A lysine on one of the target's helices stands out at this site, because both antibody chains reach it in the starting design, each with an aspartate. Nearby lie a hydrophobic helical face and a loop carrying two acidic residues. The target is an XRE family transcriptional regulator from Bacillota, and the binder is an antibody Fv.

Target sequence: MYMLNKKIFALRLKFLREQHNLSTQKLADALGLKSKGAITQFEKGIISPSVDTLISIADFFDVSLDYLVGRSDDPRRY

Starting design: VH: QITLKESGPTLVKPTQTLTLTCTFSGFGDFAPYAIFSWIRQPPGKALEWLALILSEKVKLNNPSLKSRLTVTKDTSKNQVVLTMTNMDPVDTATYYCARDRSTGYFDYWGQGTLVTVSS VL: DIQMTQSPSSLSTSVGDRVTITCRASQGIEINLAWYQQKPGKAPKLLIYEASKLQSGVASRFSGSGSGTDFTFTISSLQPEDVATYFCQQSYTLSDTFGQGTKLEIK

Here is the predicted structure of the unmutated complex.
């Protein structure tokens, strides 16, 4: 069973959000989440996203899933 | 081709502030996405993680060292800088700069620099 | 903080022997564990990441296994150049922590 590395995901999510000047609430809204609480917990490395949420994040920021989950250092999609 | 090199003073007195610079190369366009950590090792003892930085807004210090640490990253100069205040003889260690690649592991390390804190 | 406890603290064995080193985490870290080799006066070298994956350029005699709290590092047949100290490191939390190390010597 493969597990998401919460540390790398947390750091990269916060980086992408801050790079786009988004608050946690604005990102939660953009992803269709009920509140910013989930984003805060992702960025603290406390919880992992669902596969659907992970895909939504990748699509929103136009980055590869491999980058988000720590399988690659390259954020670009090919 | 990725390289990291630590530079700074090798001897400081108690209470002084230590400033160490990590100069990196080989990242090209990916330098802004790279995560760097400072890690130290007292002689004969375990490694201790000190801080990480991805960007000025995404960085973290080891809570046990609280406000003693400041880390900055300047990709235009290819530098990561650690500042550590109020040095004490217990802070004598080899200080490493390391690249945190994927999944939180350190695949590239500088050679390290020994910093001795003595009166 | 997640504490990482290695066993044994030192080990002396013969060339060709199988070497086993263990690492225990104070709480579950899933597979977020790495193993490093450090020779005197040198920086650590990454050997194993994600508990069991071999880093590029690392000899196949090195391996790792485990998940959760209990992890094992193995050298299938000890070589003279493997004399070093070996460390585990967890990356489950934002604050990385390292094991205290295992010093490996040849009889």

All structures and outcomes here are computed predictions, and real binding may differ. Binder residues carry H: for the heavy chain or L: for the light chain, while target residues have no prefix. Numbering runs sequentially along each chain and follows no antibody scheme.

At the start, H:Asp100 and L:Asp96 form the salt bridges with that lysine, Lys7. CDR-H1 and CDR-H2 cover Leu11 and Phe15, and CDR-H3 stretches from Asn5 to the loop around Asp73. Each trial makes one replacement in the baseline, meaning the best design so far, and is judged against it.

## Trial 1: H:Thr103

After H:Thr103→Leu, the binder is predicted to lose affinity relative to the baseline. The threonine, in CDR-H3, makes a backbone hydrogen bond to Asn5. With leucine the complex cannot be modelled reliably, so there are no new contacts to compare. The larger side chain may disturb the fit of the loop, and threonine stays.

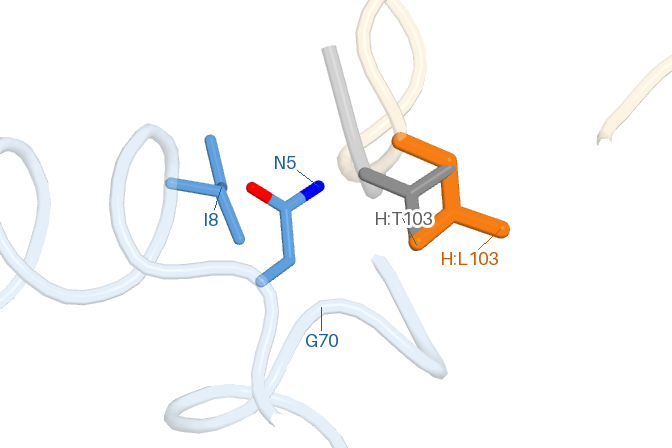
H:Thr103→Leu beside Asn5, Ile8 and Gly70, with the old side chain in gray, the new one in orange and target residues in blue. Dashes in these pictures mark polar contacts in a single prediction; only those that persist from model to model count as bonds in the text.

## Trial 2: H:Ser102

In this binder, H:Ser102→Asn is expected to reduce binding. The CDR-H3 serine rests against Gly70, hydrogen-bonds to its backbone, and also hydrogen-bonds to Asp73. The asparagine variant yields no trustworthy arrangement. One reading is that an amide, though still polar, is too bulky this close to the target's main chain.

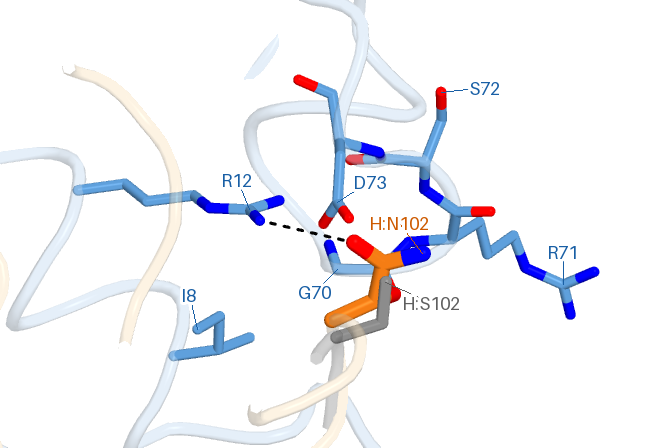
H:Ser102→Asn with Ile8, Arg12 and the target loop from Gly70 to Asp73.

## Trial 3: H:Gly104

For H:Gly104→Ile, predicted binding stays about level. Glycine in this part of CDR-H3 only grazes Asn5, Lys7 and Ile8, and isoleucine grazes just Asn5. Elsewhere, H:Lys57 and H:Thr103 gain backbone hydrogen bonds to Lys14 and Lys7 respectively, and H:Ser102 meets Ile8. However, H:Ile35 and H:Leu52 leave Leu11, and L:Tyr92 loses its hydrogen bond to Lys6. The gains and losses plausibly cancel, and glycine is retained.

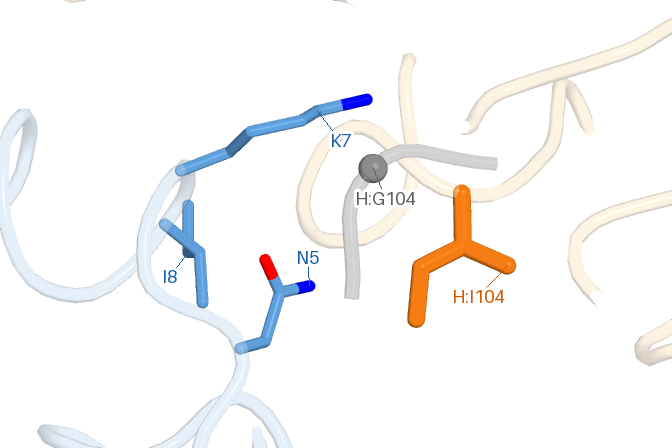
H:Gly104→Ile near Asn5, Lys7 and Ile8.

## Trial 4: H:Gly104

After H:Gly104→Asp, computed affinity falls below that of the baseline. An acid near Lys7 might seem attractive, but glycine's light contacts give way to a complex too uncertain to interpret. Since isoleucine is tolerated, size alone is an unlikely cause. The trouble may be another negative charge beside a lysine that already has two acidic partners.

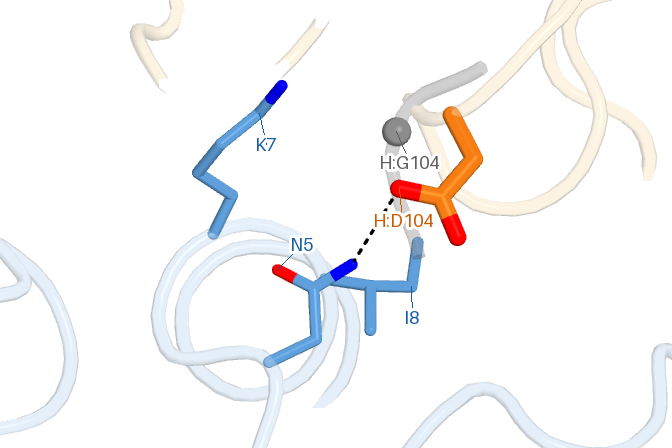
H:Gly104→Asp with Asn5, Lys7 and Ile8.

## Trial 5: H:Arg101

In this binder, H:Arg101→Ser greatly boosts predicted binding. The CDR-H3 arginine makes only glancing contact with Asp73, and serine makes equally little with Ile8, so direct contacts do not explain the gain. Removing a long, charged side chain with no firm partner may let the loop settle more easily. This variant becomes the baseline.

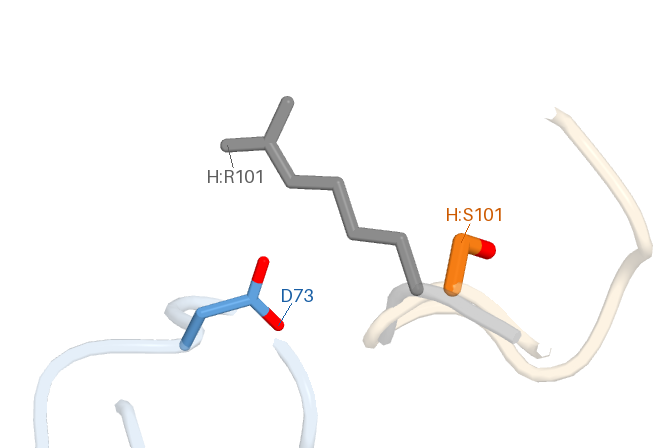
H:Arg101→Ser shown with Asp73.

## Trial 6: H:Arg99

For H:Arg99→Glu, the predicted direction of binding is downward. This CDR-H3 arginine forms a salt bridge with Asp73, whereas glutamate puts a negative charge next to that same carboxylate. H:Phe30 also loses its packing against Pro75 and Arg76. Exchanging attraction for repulsion is the likely cost, and arginine stays.

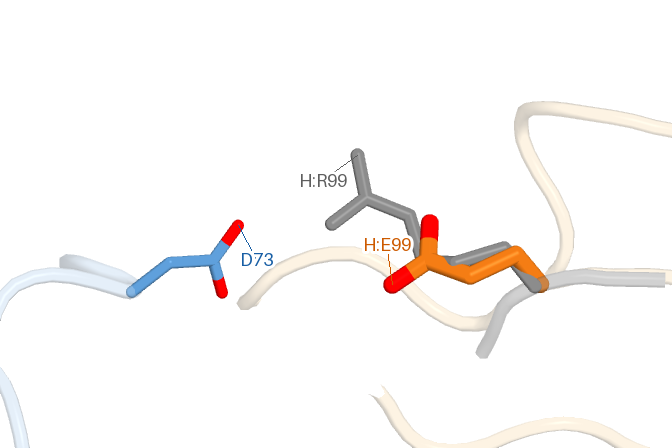
H:Arg99→Glu beside Asp73.

## Trial 7: L:Ile31

After L:Ile31→Leu, the binder is expected to roughly match the baseline in affinity. Isoleucine in CDR-L1 just brushes Met1, while leucine lies against Met3. Across the interface, H:Phe30 loses contact with Arg76. Reshaping a hydrophobic side chain by the target's N-terminus seems to offer little net benefit, and the replacement is not kept.

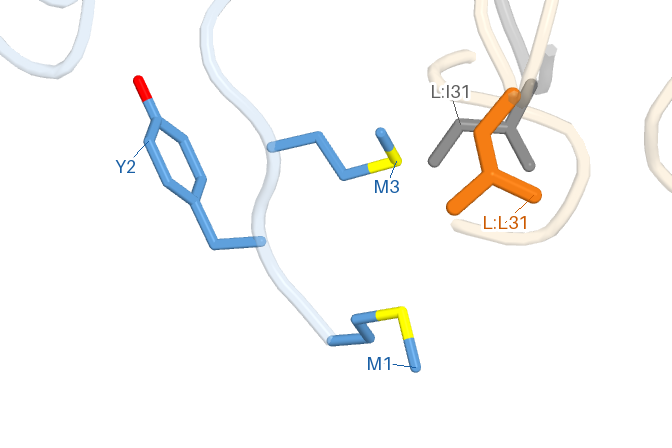
L:Ile31→Leu near Met1, Tyr2 and Met3.

## Trial 8: H:Ser102

In this binder, H:Ser102→Gln reduces modelled binding. In the current baseline, serine contacts Gly70 and Ser72 and hydrogen-bonds to the Gly70 backbone. Glutamine lacks that bond, although it extends the packing to Asp73 and L:Lys53 now reaches Tyr2. Together with the asparagine result, this suggests that a larger side chain fits poorly here even when it touches more of the target.

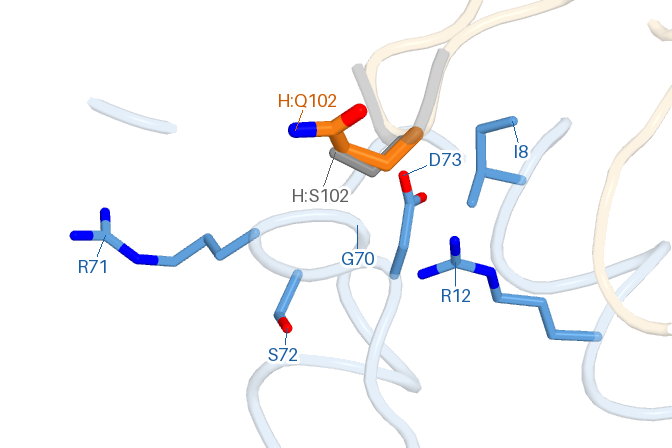
H:Ser102→Gln with Ile8, Arg12 and the stretch from Gly70 to Asp73.

## Trial 9: H:Pro32

For H:Pro32→Thr, computed binding moves neither clearly up nor down. Both residues sit in CDR-H1 at the fringe of Phe15 and hardly engage it. Neither the rigid ring of proline nor the hydroxyl of threonine appears to matter much, so the baseline keeps proline.

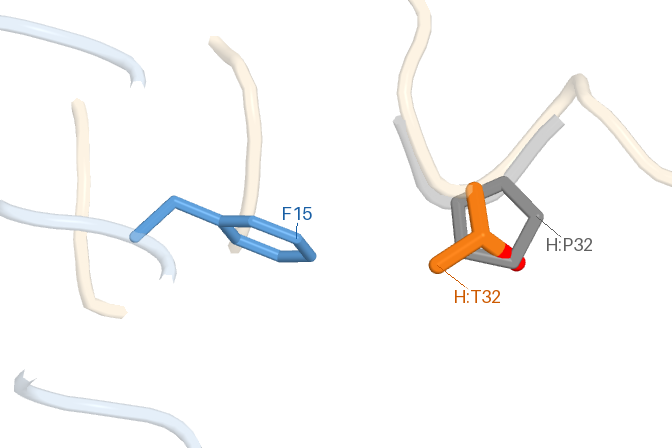
H:Pro32→Thr next to Phe15.

## Trial 10: H:Phe30

After H:Phe30→Leu, the binder shows a predicted gain in affinity over the baseline. The CDR-H1 phenylalanine lies across Asp74, Pro75 and Arg76, whereas leucine contacts only Asp74. H:Tyr33 also parts from Tyr67, and H:Leu54 from Leu11. These lost contacts do not account for an improvement, though a smaller aliphatic group may be easier to seat against this largely polar loop. Leucine is carried forward.

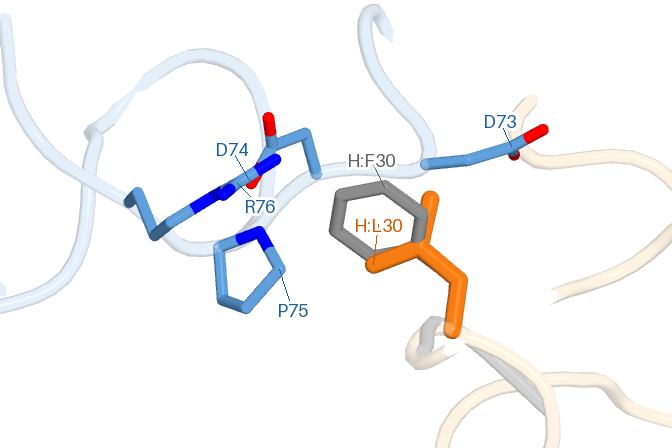
H:Phe30→Leu alongside Asp73, Asp74, Pro75 and Arg76.

## Trial 11: H:Gly104

In this binder, H:Gly104→Ala is not expected to alter binding appreciably. Glycine now makes a backbone hydrogen bond to Lys7. Alanine trades it for packing against Ile8, and H:Thr103 loses its backbone bond to Asn5. A little hydrophobic contact may offset the lost polar ones, and glycine remains in place.

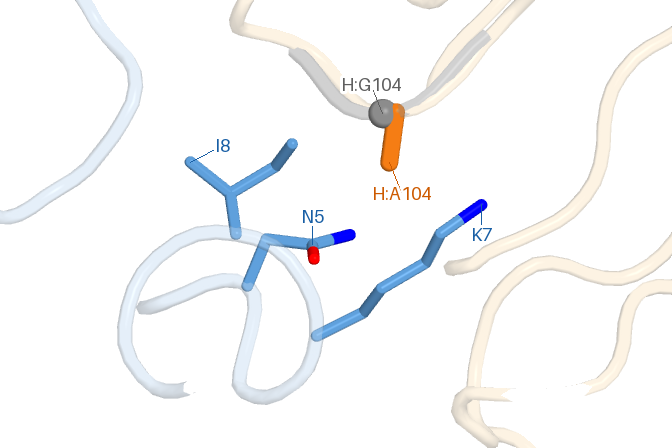
H:Gly104→Ala beside Asn5, Lys7 and Ile8.

## Trial 12: H:Ser102

For H:Ser102→Ala, predicted binding holds roughly steady. Removing the hydroxyl removes the side-chain hydrogen bonds to Gly70 and Asp73, yet alanine still nestles against Gly70 and Ser72 and keeps a backbone hydrogen bond to Asp73. Set beside asparagine and glutamine, this implies that small size matters more than the hydroxyl. Serine stays in the baseline.

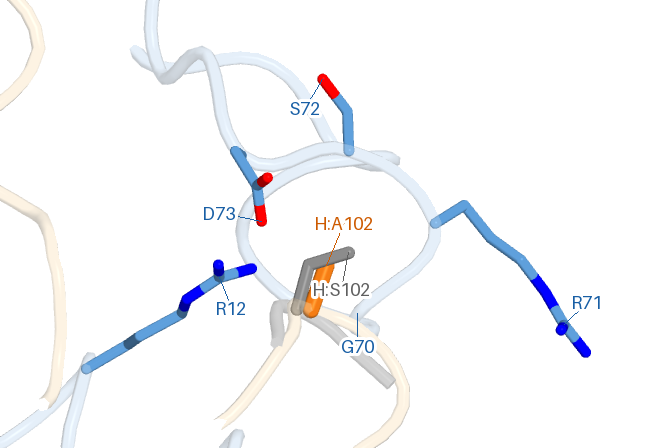
H:Ser102→Ala with Arg12, Gly70, Arg71, Ser72 and Asp73.

## Trial 13: H:Asp100

After H:Asp100→Ile, the binder is predicted to show a large gain in affinity. The CDR-H3 aspartate forms a salt bridge with Lys7, while isoleucine only skims Lys7 and Ile8, and the backbone bond from H:Gly104 to Lys7 disappears too. The contacts alone do not explain the result. Burying a carboxylate means stripping away water, and with L:Asp96 already paired to Lys7, a second acid may cost more than it returns. Isoleucine joins the baseline.

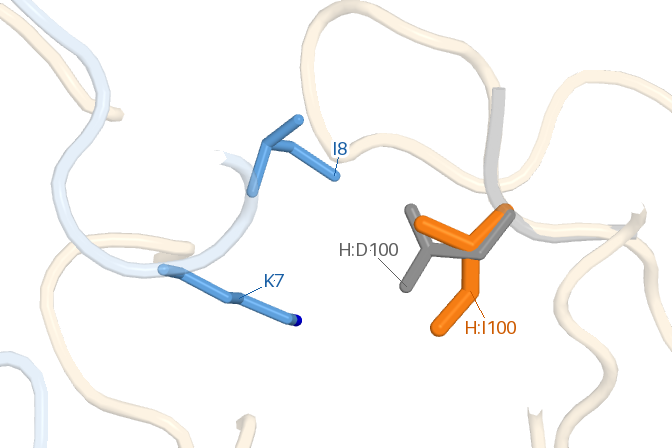
H:Asp100→Ile near Lys7 and Ile8.

## Trial 14: H:Asp29

In this binder, H:Asp29→Glu leaves computed binding about the same. Aspartate in CDR-H1 scarcely reaches Arg76, and the longer glutamate closes the gap to form a salt bridge. Ion pairs at the edge of an interface compete with water, which may be why this one brings no clear advantage. The replacement is not adopted.

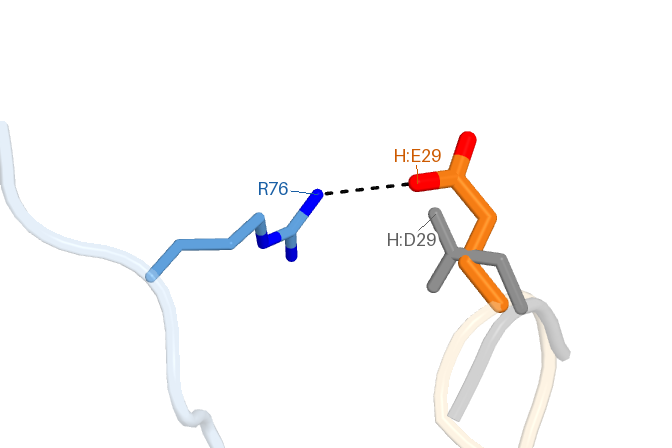
H:Asp29→Glu beside Arg76.

## Trial 15: H:Arg99

For H:Arg99→Asn, expected binding moves downward. The salt bridge to Asp73 is lost and asparagine finds no lasting partner on the target, although H:Ser102 gains a hydrogen bond to Asp73. A neutral residue and an acidic one both fall short, which suggests that the charge and reach of arginine are useful in themselves. Arginine is retained.

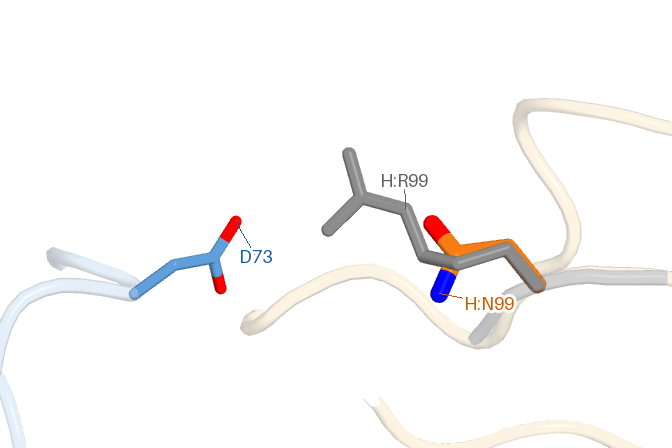
H:Arg99→Asn shown with Asp73.

## Trial 16: L:Asp96

After L:Asp96→Glu, the binder suffers a large predicted loss in affinity. Either acid at this CDR-L3 position forms a salt bridge with Lys7, and with glutamate, H:Gly104 and L:Ser91 even add hydrogen bonds to the lysine. The loss is therefore not evident from the contacts. The extra methylene may strain the geometry where the two chains meet around Lys7, and aspartate stays.

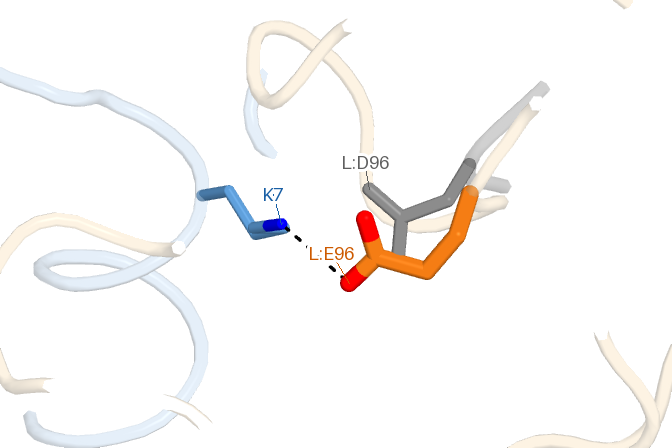
L:Asp96→Glu next to Lys7.

## The resulting design

The best design in the series is the baseline set in trial 13. It carries H:Phe30→Leu/H:Asp100→Ile/H:Arg101→Ser and is predicted to bind far better than the start, with a confidently modelled interface.

Final design: VH: QITLKESGPTLVKPTQTLTLTCTFSGFGDLAPYAIFSWIRQPPGKALEWLALILSEKVKLNNPSLKSRLTVTKDTSKNQVVLTMTNMDPVDTATYYCARISSTGYFDYWGQGTLVTVSS VL: DIQMTQSPSSLSTSVGDRVTITCRASQGIEINLAWYQQKPGKAPKLLIYEASKLQSGVASRFSGSGSGTDFTFTISSLQPEDVATYFCQQSYTLSDTFGQGTKLEIK

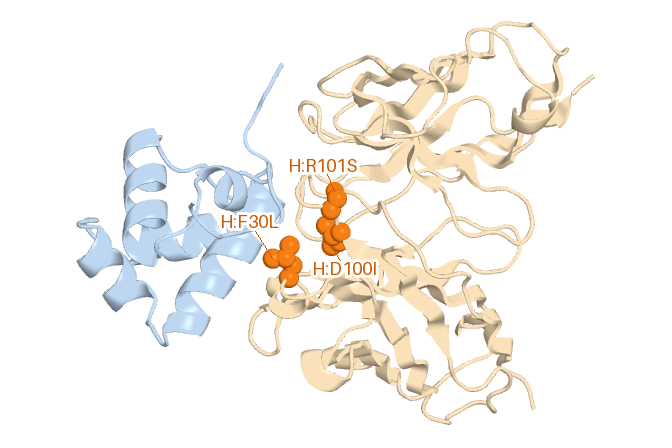
The whole final complex, with the target in pale blue, the binder in pale orange and the side chains that differ from the start as orange spheres.

## What the predictions favor

The modelled interface rests on largely hydrophobic cover for the target's helical face. H:Ile35, H:Leu52, H:Val58 and L:Leu94 surround Leu11, while H:Tyr33, H:Leu54, H:Ser55 and H:Val58 meet Phe15. No trial varies these positions, so their importance is inferred from the structure alone.

Among charged residues, the predictions favor two well-placed partners: arginine at H:99 for Asp73, and aspartate rather than glutamate at L:96 for Lys7. They strongly prefer uncharged isoleucine at H:100 and serine at H:101 to the starting aspartate and arginine. Along the target's loops, they favor leucine over phenylalanine at H:30, a small residue such as serine or alanine at H:102, and threonine over leucine at H:103.

The things to avoid are acids at H:99 and H:104, the neutral asparagine at H:99, and the larger amides at H:102. Adding contacts for their own sake is also a poor guide, since the predictions for this target appear to favor side chains that fit the available space and charges that each have a clear partner.